# Nanobody mutations against a halobacterial BsuPI domain protein

The target is an intracellular proteinase inhibitor BsuPI domain-containing protein from Halobacteria.

Target sequence: MLDATLTVEPGEAGLALRLTVENTGDGPVSLSFSDGQRAEFVVERPDGGEVWRWSEGRSFTMALGNEELRPGETREFEATWEGAESGEYVVRGWLVAREADAEAEMRVTV

Starting nanobody, numbered sequentially along the chain: QVQLVESGGGLAQAGGSLRLSCAASGRISSSTVFAWFRQPPGKEREFVAAGYFSFGLTYYADSVKGRFTISRDNAKNTVYLQMNSLKPEDTAVYYCAALERVLTSNEKYYDYWGQGTQVTVSS

Here is the predicted structure of the unmutated complex.
């Protein structure tokens, strides 16, 4: 079982987002990736309109990836939302592995 | 180095209001994030609300959004939780907590905790 935590830290460049994924189960979790992307972040309006996506405009290797997360192990992924403006948003982050539901979200007022 | 003391708990009727206070002392800075958590009877402690007040960031659990408001009195180093439209499900021990530099709902990140104040909402 994977547990996902989203943290937000404000800074000069905007909002720094971090997704931390922990295996809270008692056995290893295998993670399969279809390319170089490991995580995704989006920012949406409360009504579901997407205002930002981390992967937009990025390139990833085409290589398949496999990783294992043993009990108690963590992985961290970071992104910065540079265009943050005042308003209410839902920030989402998730691991893009096929085998796991590791997603977190935060309804934040900026 | 931070001490937190909750007050303002008590008995309320469903549909009523209550305001909790968290008096903060010690090494408080503009980067200190404050949060409220609650532990309902027989259940695990859960996130309620957090504020990174120097940056105007707030975060609420879905179950309390629109009913509860977290705020801070900068002059008194006091954080409040205004609870409106109370439901029996809001019955819990409420805890104030503090963390530096980071907004999150994960209780494991919070370094400082108060002793808790009981809120009971009758139907």
């Amino acid at each position: 079982m994977l547990d996902a935590t989203l943290t937000v830290e404000p800074g000069e460049a905007g909002l720094a987002l971090r997704l931390t994924v922990e295996n809270t189960g008692d056995g290893p979790v295998s993670l399969s990736f279809s390319d170089g992307q490991r995580a995704e972040f989006v920012v949406e309006r409360p009504d579901g309109g997407e205002v930002w996506r981390w992967s937009e405009g990025r390139s990833f290797t085409m290589a398949l990836g496999n990783e294992e997360l043993r009990p108690g192990e963590t992985r961290e992924f970071e992104a910065t939302w540079e265009g943050a403006e005042s308003g209410e948003y839902v920030v989402r982050g998730w691991l893009v592995a096929r085998e796991a539901d590791a997603e977190a979200e935060m309804r934040v007022t900026v | 180095q931070v001490q937190l003391v909750e007050s303002g708990g008590g008995l309320a009727q469903a549909g009523g209001s209550l305001r909790l206070s968290c008096a903060a002392s010690g090494r408080i800075s503009s980067s200190t994030v404050f949060a409220w958590f609650r532990q309902p009877p027989g259940k695990e402690r859960e996130f309620v609300a957090a504020g990174y007040f120097s940056f105007g960031l707030t975060y609420y659990a879905d179950s309390v959004k629109g009913r509860f408001t977290i705020s801070r009195d900068n002059a008194k180093n006091t954080v409040y939780l205004q609870m409106n439209s109370l439901k029996p499900e809001d019955t819990a021990v409420y805890y104030c907590a503090a963390l530096e530099r980071v907004l999150t709902s994960n209780e494991k990140y919070y370094d400082y905790w108060g002793q808790g104040t009981q809120v009971t909402v009758s139907s």

All structures and binding outcomes here are predictions, with no experimental measurements behind them.

## Round 1: L57→A

L57→A, in the binder's CDR2, is predicted to impair binding severely. The leucine rests against target P10, V108 and V110, whereas the alanine variant cannot be placed reliably on the target. A methyl group is probably too short to cover this hydrophobic patch. The starting design remains the incumbent.

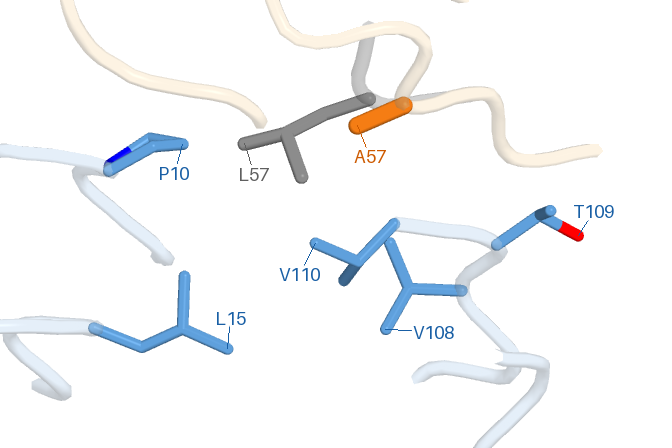
L57→A near target P10, V108 and V110, with the old side chain in gray, the new one in orange and target residues in blue. Only one of the repeated predictions is pictured each time, with dashes for its possible hydrogen bonds; the description keeps to bonds found in a majority of the models.

## Round 2: L57→F

At the same binder position, L57→F is expected to reduce affinity sharply and is dropped. No dependable binding geometry emerges to compare with leucine's contacts on target P10, V108 and V110. Since phenylalanine is also hydrophobic, the result suggests that size and shape matter here too.

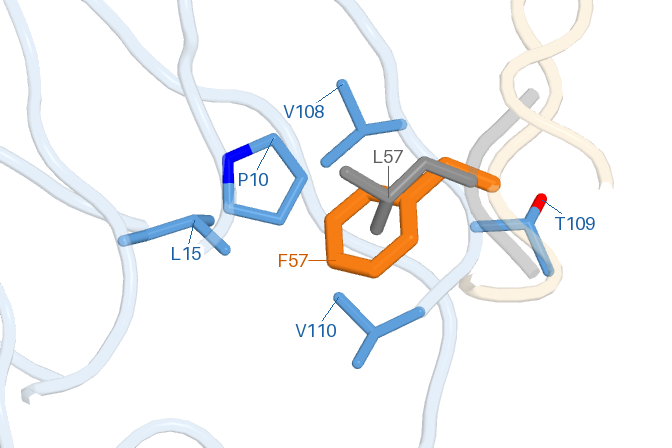
L57→F with target P10, L15, V108 and V110.

## Round 3: T58→V

The CDR2 mutation T58→V is inferior by the score, so threonine stays. Both residues form a main-chain hydrogen bond with the backbone of target T109, and valine, which trades a hydroxyl for a methyl, adds packing against that residue. These contacts do not explain the decline.

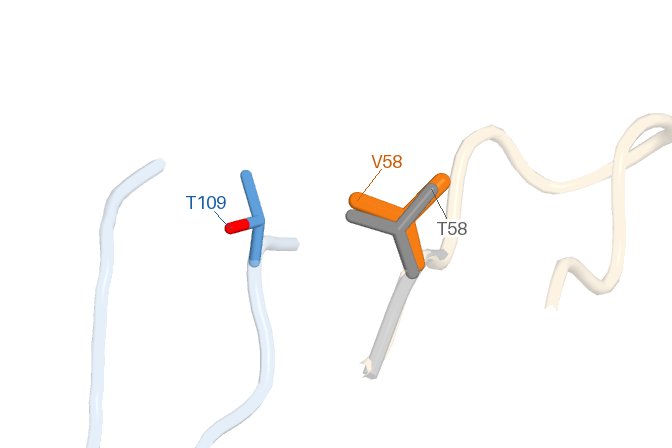
T58→V beside target T109.

## Round 4: R101→Y + Y109→M

In CDR3, R101→Y + Y109→M is predicted to impair binding greatly, and neither mutation is kept. Binder R101 lies against target E9 and forms a salt bridge with it, while the neutral tyrosine only grazes target V8, E9 and P10. Binder Y109 covers target T5 and T7, but methionine reaches only T7. Either loss could contribute, and this round cannot separate them.

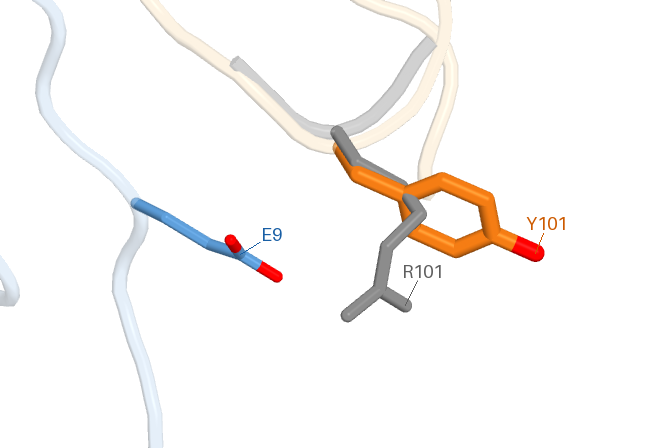
R101→Y beside target E9.

## Round 5: T104→I

A large reduction in affinity is expected from T104→I in CDR3, leaving the incumbent unchanged. Threonine hydrogen-bonds to the backbone of target L6 and sits against target T7. With isoleucine, the model finds no trustworthy arrangement of the complex. Losing the hydroxyl and adding bulk beside a polar backbone are both plausible causes.

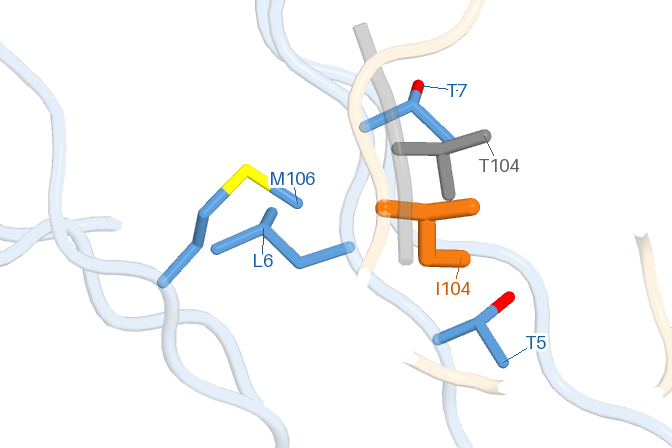
T104→I with target T5, L6, T7 and M106.

## Round 6: Y109→I

Y109→I in CDR3 is far inferior by the score and is discarded. Where the tyrosine spans target T5 and T7, isoleucine merely brushes T7. Elsewhere, binder L57 loses its contact with target V108. A broad ring seems to cover this strand surface better than a shorter, branched side chain.

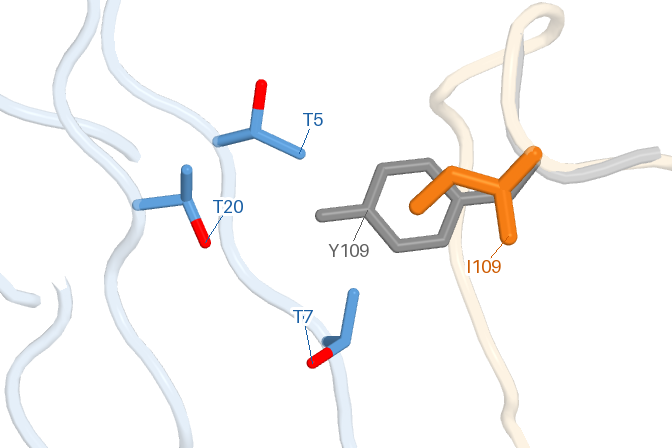
Y109→I with target T5, T7 and T20.

## Round 7: L57→S

L57→S in CDR2 is predicted to impair binding heavily, so leucine is retained. The variant's position on the target is uncertain. Serine is small and polar, which presumably makes it a poor partner for the nonpolar target residues P10, V108 and V110 that leucine touches.

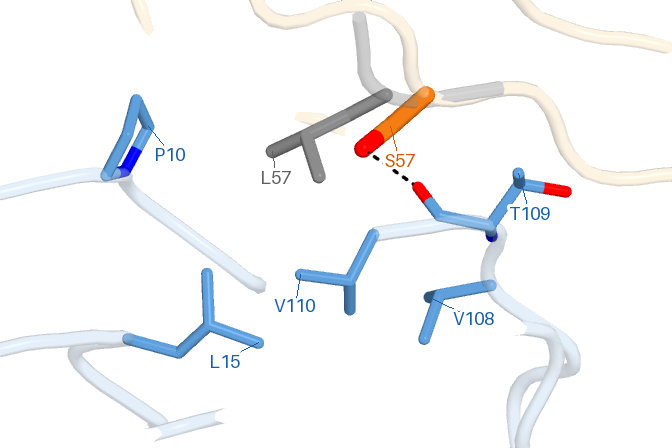
L57→S with target P10, L15, V108 and V110.

## Round 8: Y59→M + N106→Q

Y59→M + N106→Q, in CDR2 and CDR3 respectively, is expected to enhance affinity and becomes the incumbent. Binder Y59 hydrogen-bonds to the backbone of target E105 and touches target M106. Methionine gives up that bond but reaches both M106 and V108, a hydrophobic surface that may suit its flexible chain. Binder Q106 keeps asparagine's packing against target T5 without its hydrogen bond.

Other contacts shift as well. Binder K108 gains a salt bridge with target D3, and binder Y109 a hydrogen bond to target T5. Binder D62 no longer sits near the like charge of target E105, while binder L57 loses touch with target V108. The benefit may lie partly in these rearrangements, and neither mutation can be credited alone.

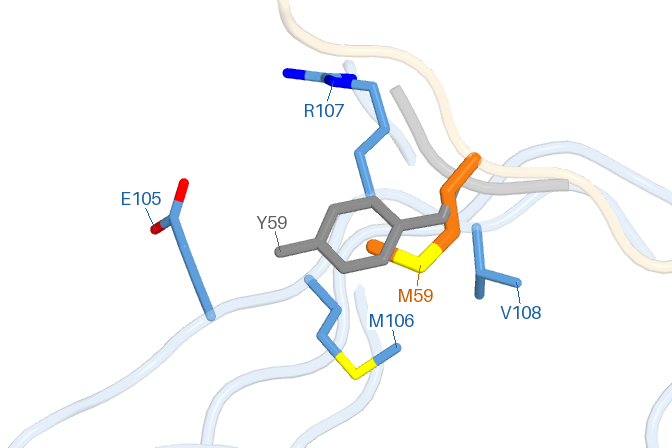
Y59→M with target E105, M106, R107 and V108.

## Round 9: F55→W

Binding is predicted to improve with F55→W in CDR2, which is carried forward. Phenylalanine contacts target P10, and tryptophan keeps that contact while extending to target G11. Proline rings and the exposed backbone of glycine both make good surfaces for aromatic groups, so the larger indole probably adds useful coverage.

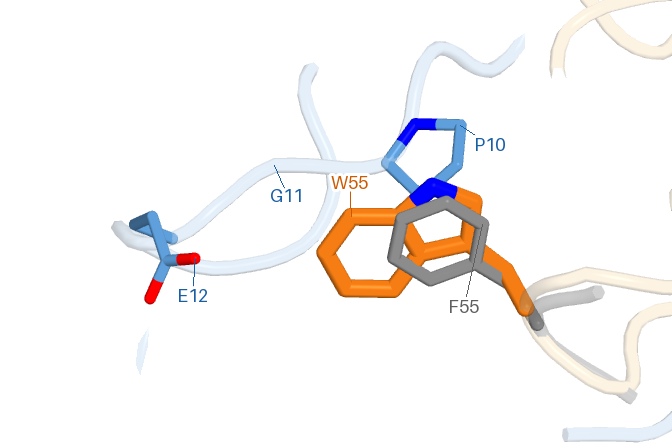
F55→W with target P10, G11 and E12.

## Round 10: G56→R

G56→R in CDR2 is about level with the incumbent by the score and is not adopted. Glycine and arginine alike make only marginal contact with target T109 and V110. The added length and charge apparently find no partner.

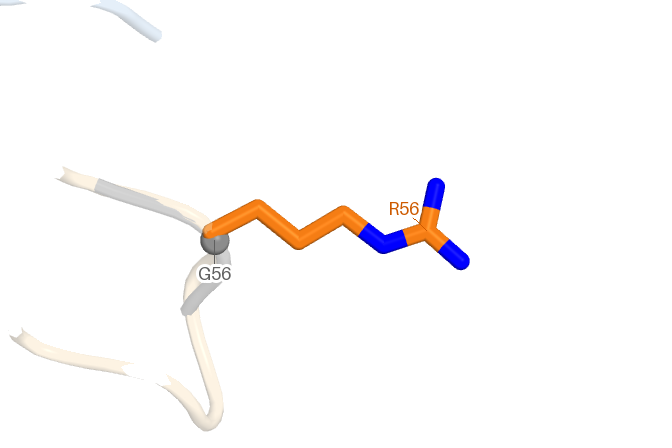
G56→R, with no target residue near enough to be drawn.

## Round 11: R101→K

Affinity is expected to change little with R101→K in CDR3, and the incumbent stands. Arginine forms a salt bridge with target E9, whereas lysine keeps the charge but only skims target V8, E9 and P10. That particular bridge therefore seems to contribute little.

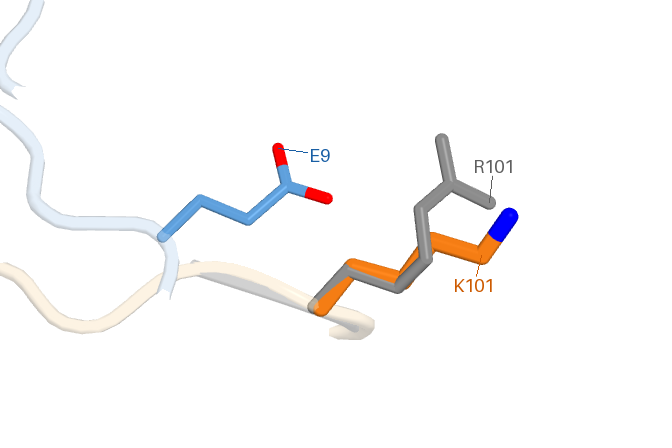
R101→K beside target E9.

## Round 12: L103→R

The CDR3 mutation L103→R is predicted to impair binding severely and is rejected. Leucine makes a backbone-to-backbone hydrogen bond with target V8 and leans on target M106. The arginine variant yields no reliable docked structure. A long, charged side chain is likely hard to accommodate among these nonpolar residues.

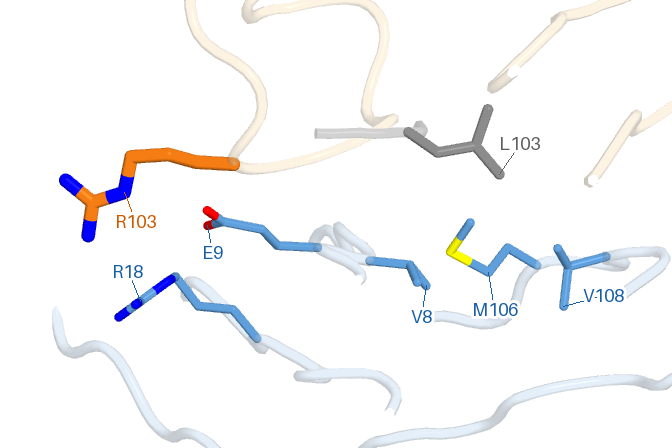
L103→R laid onto the earlier design's pose, with target V8, E9, R18, M106 and V108.

## Round 13: L57→Y + M59→Y

L57→Y + M59→Y, both in CDR2, is far inferior by the score, and the incumbent is kept. Binder L57 contacts target P10 and V110, and binder M59 contacts target M106 and V108. With two tyrosines, the binding mode is unresolved. Crowding at position 57 would agree with round 2, but the pair also reverses part of round 8, so the cause is not isolated.

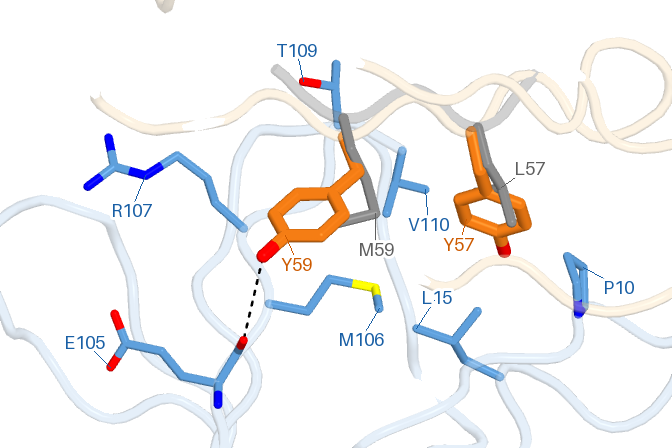
L57→Y + M59→Y with target P10, L15, E105, M106 and V110.

## Round 14: L103→I

L103→I in CDR3 is expected to enhance affinity and joins the incumbent. The main-chain hydrogen bond with target V8 persists, while the side chain's packing moves from target M106 to V8 itself. Isoleucine branches closer to the backbone and favors extended conformations, which may help this segment pair with the target strand.

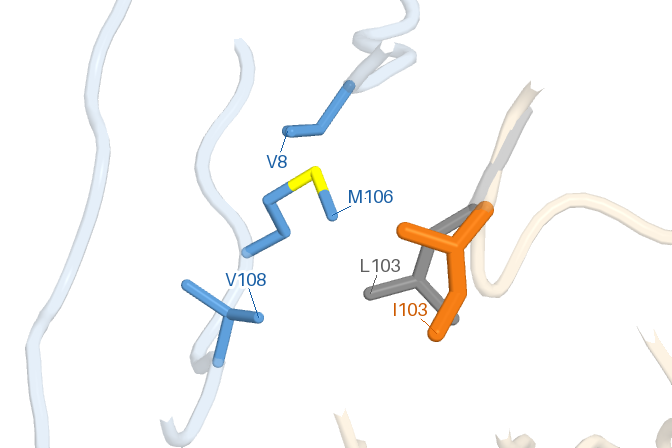
L103→I with target V8, M106 and V108.

## Round 15: I103→G

Removing that binder side chain with I103→G is expected to reduce affinity greatly, so isoleucine stays. Its packing and hydrogen bond with target V8 give way to a complex too uncertain to interpret. Glycine could still make a backbone bond in principle, so lost packing or a floppier loop is the likelier explanation.

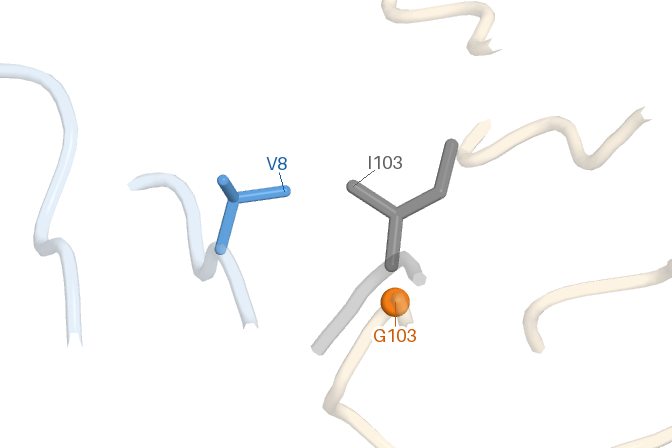
I103→G beside target V8.

## Round 16: R101→F

R101→F in CDR3 leaves predicted binding essentially unchanged and is not taken up. In this incumbent, arginine already has only glancing contact with target V8, E9 and P10, and phenylalanine does no more. This tolerance hints that Y109→M was the costly part of round 4, although the background and substitution differ.

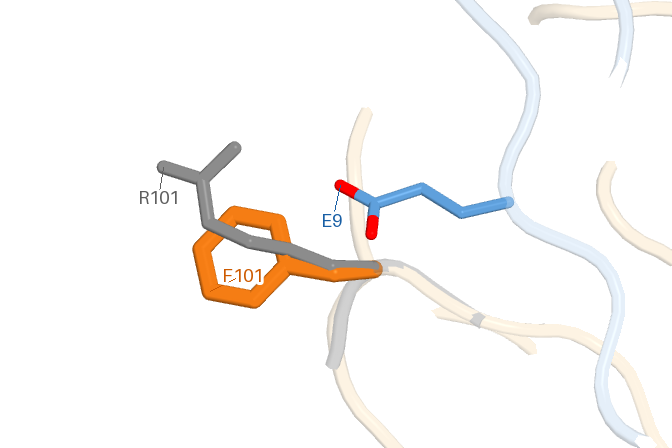
R101→F beside target E9.

## Round 17: T104→S

T104→S in CDR3 is predicted to impair binding, and threonine is retained. Serine preserves both the hydrogen bond to the backbone of target L6 and the contact with target T7, and binder K108 gains packing against target T5. The contacts leave the loss unexplained, though threonine's methyl may help hold the hydroxyl in place.

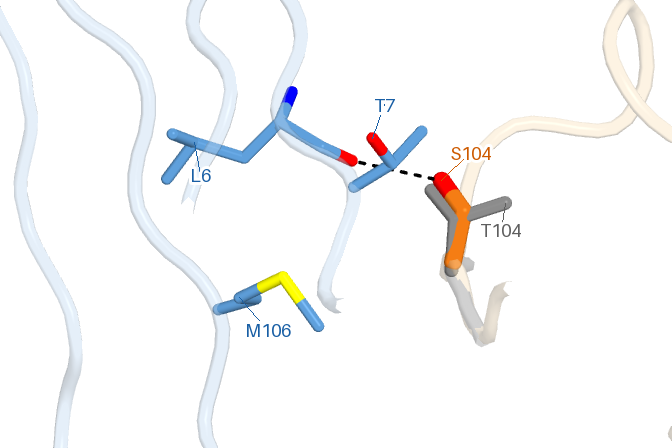
T104→S with target L6, T7 and M106.

## The resulting design

The best design carries F55→W + Y59→M + L103→I + N106→Q. It is far superior to the start by the score, and its interface is predicted with confidence.

Final sequence: QVQLVESGGGLAQAGGSLRLSCAASGRISSSTVFAWFRQPPGKEREFVAAGYFSWGLTMYADSVKGRFTISRDNAKNTVYLQMNSLKPEDTAVYYCAALERVITSQEKYYDYWGQGTQVTVSS

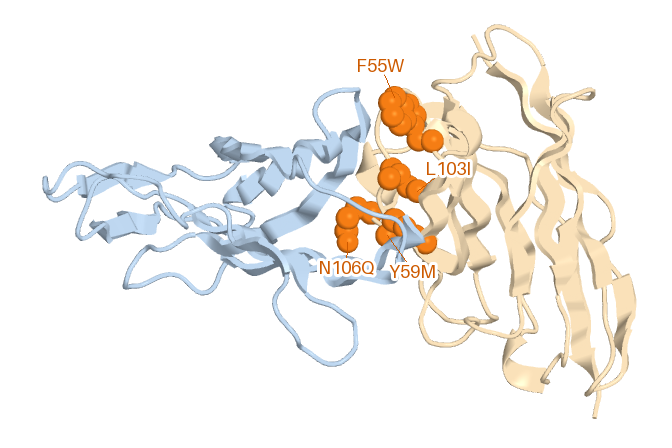
The final complex, with the target in pale blue, the binder in pale orange and side chains that differ from the start as orange spheres.

## What this target wants from a binder

The predictions favor a binder that pairs with the backbone of the target's strands, through binder T58 with target T109 and binder I103 with target V8, and surrounds these bonds with well-fitted nonpolar groups. In CDR2, that means aromatic Y52 and W55 over target P10, leucine at 57 against target P10, L15 and V110, and methionine at 59 on target M106 and V108. The gain with methionine is seen only alongside binder Q106.

In CDR3, they favor isoleucine at 103, threonine at 104 to bond with the backbone of target L6, and tyrosine at 109 across target T5 and T7. The final model also has salt bridges from binder D62 to target R107, binder K65 to target E88, and binder K108 to target D3 and E22, none tested directly.

Binder positions 56 and 101 tolerate the substitutions tried, without predicted benefit. The predictions argue against small or aromatic residues at binder position 57, valine at 58, arginine or glycine at 103, isoleucine or serine at 104, and isoleucine in place of the ring at 109.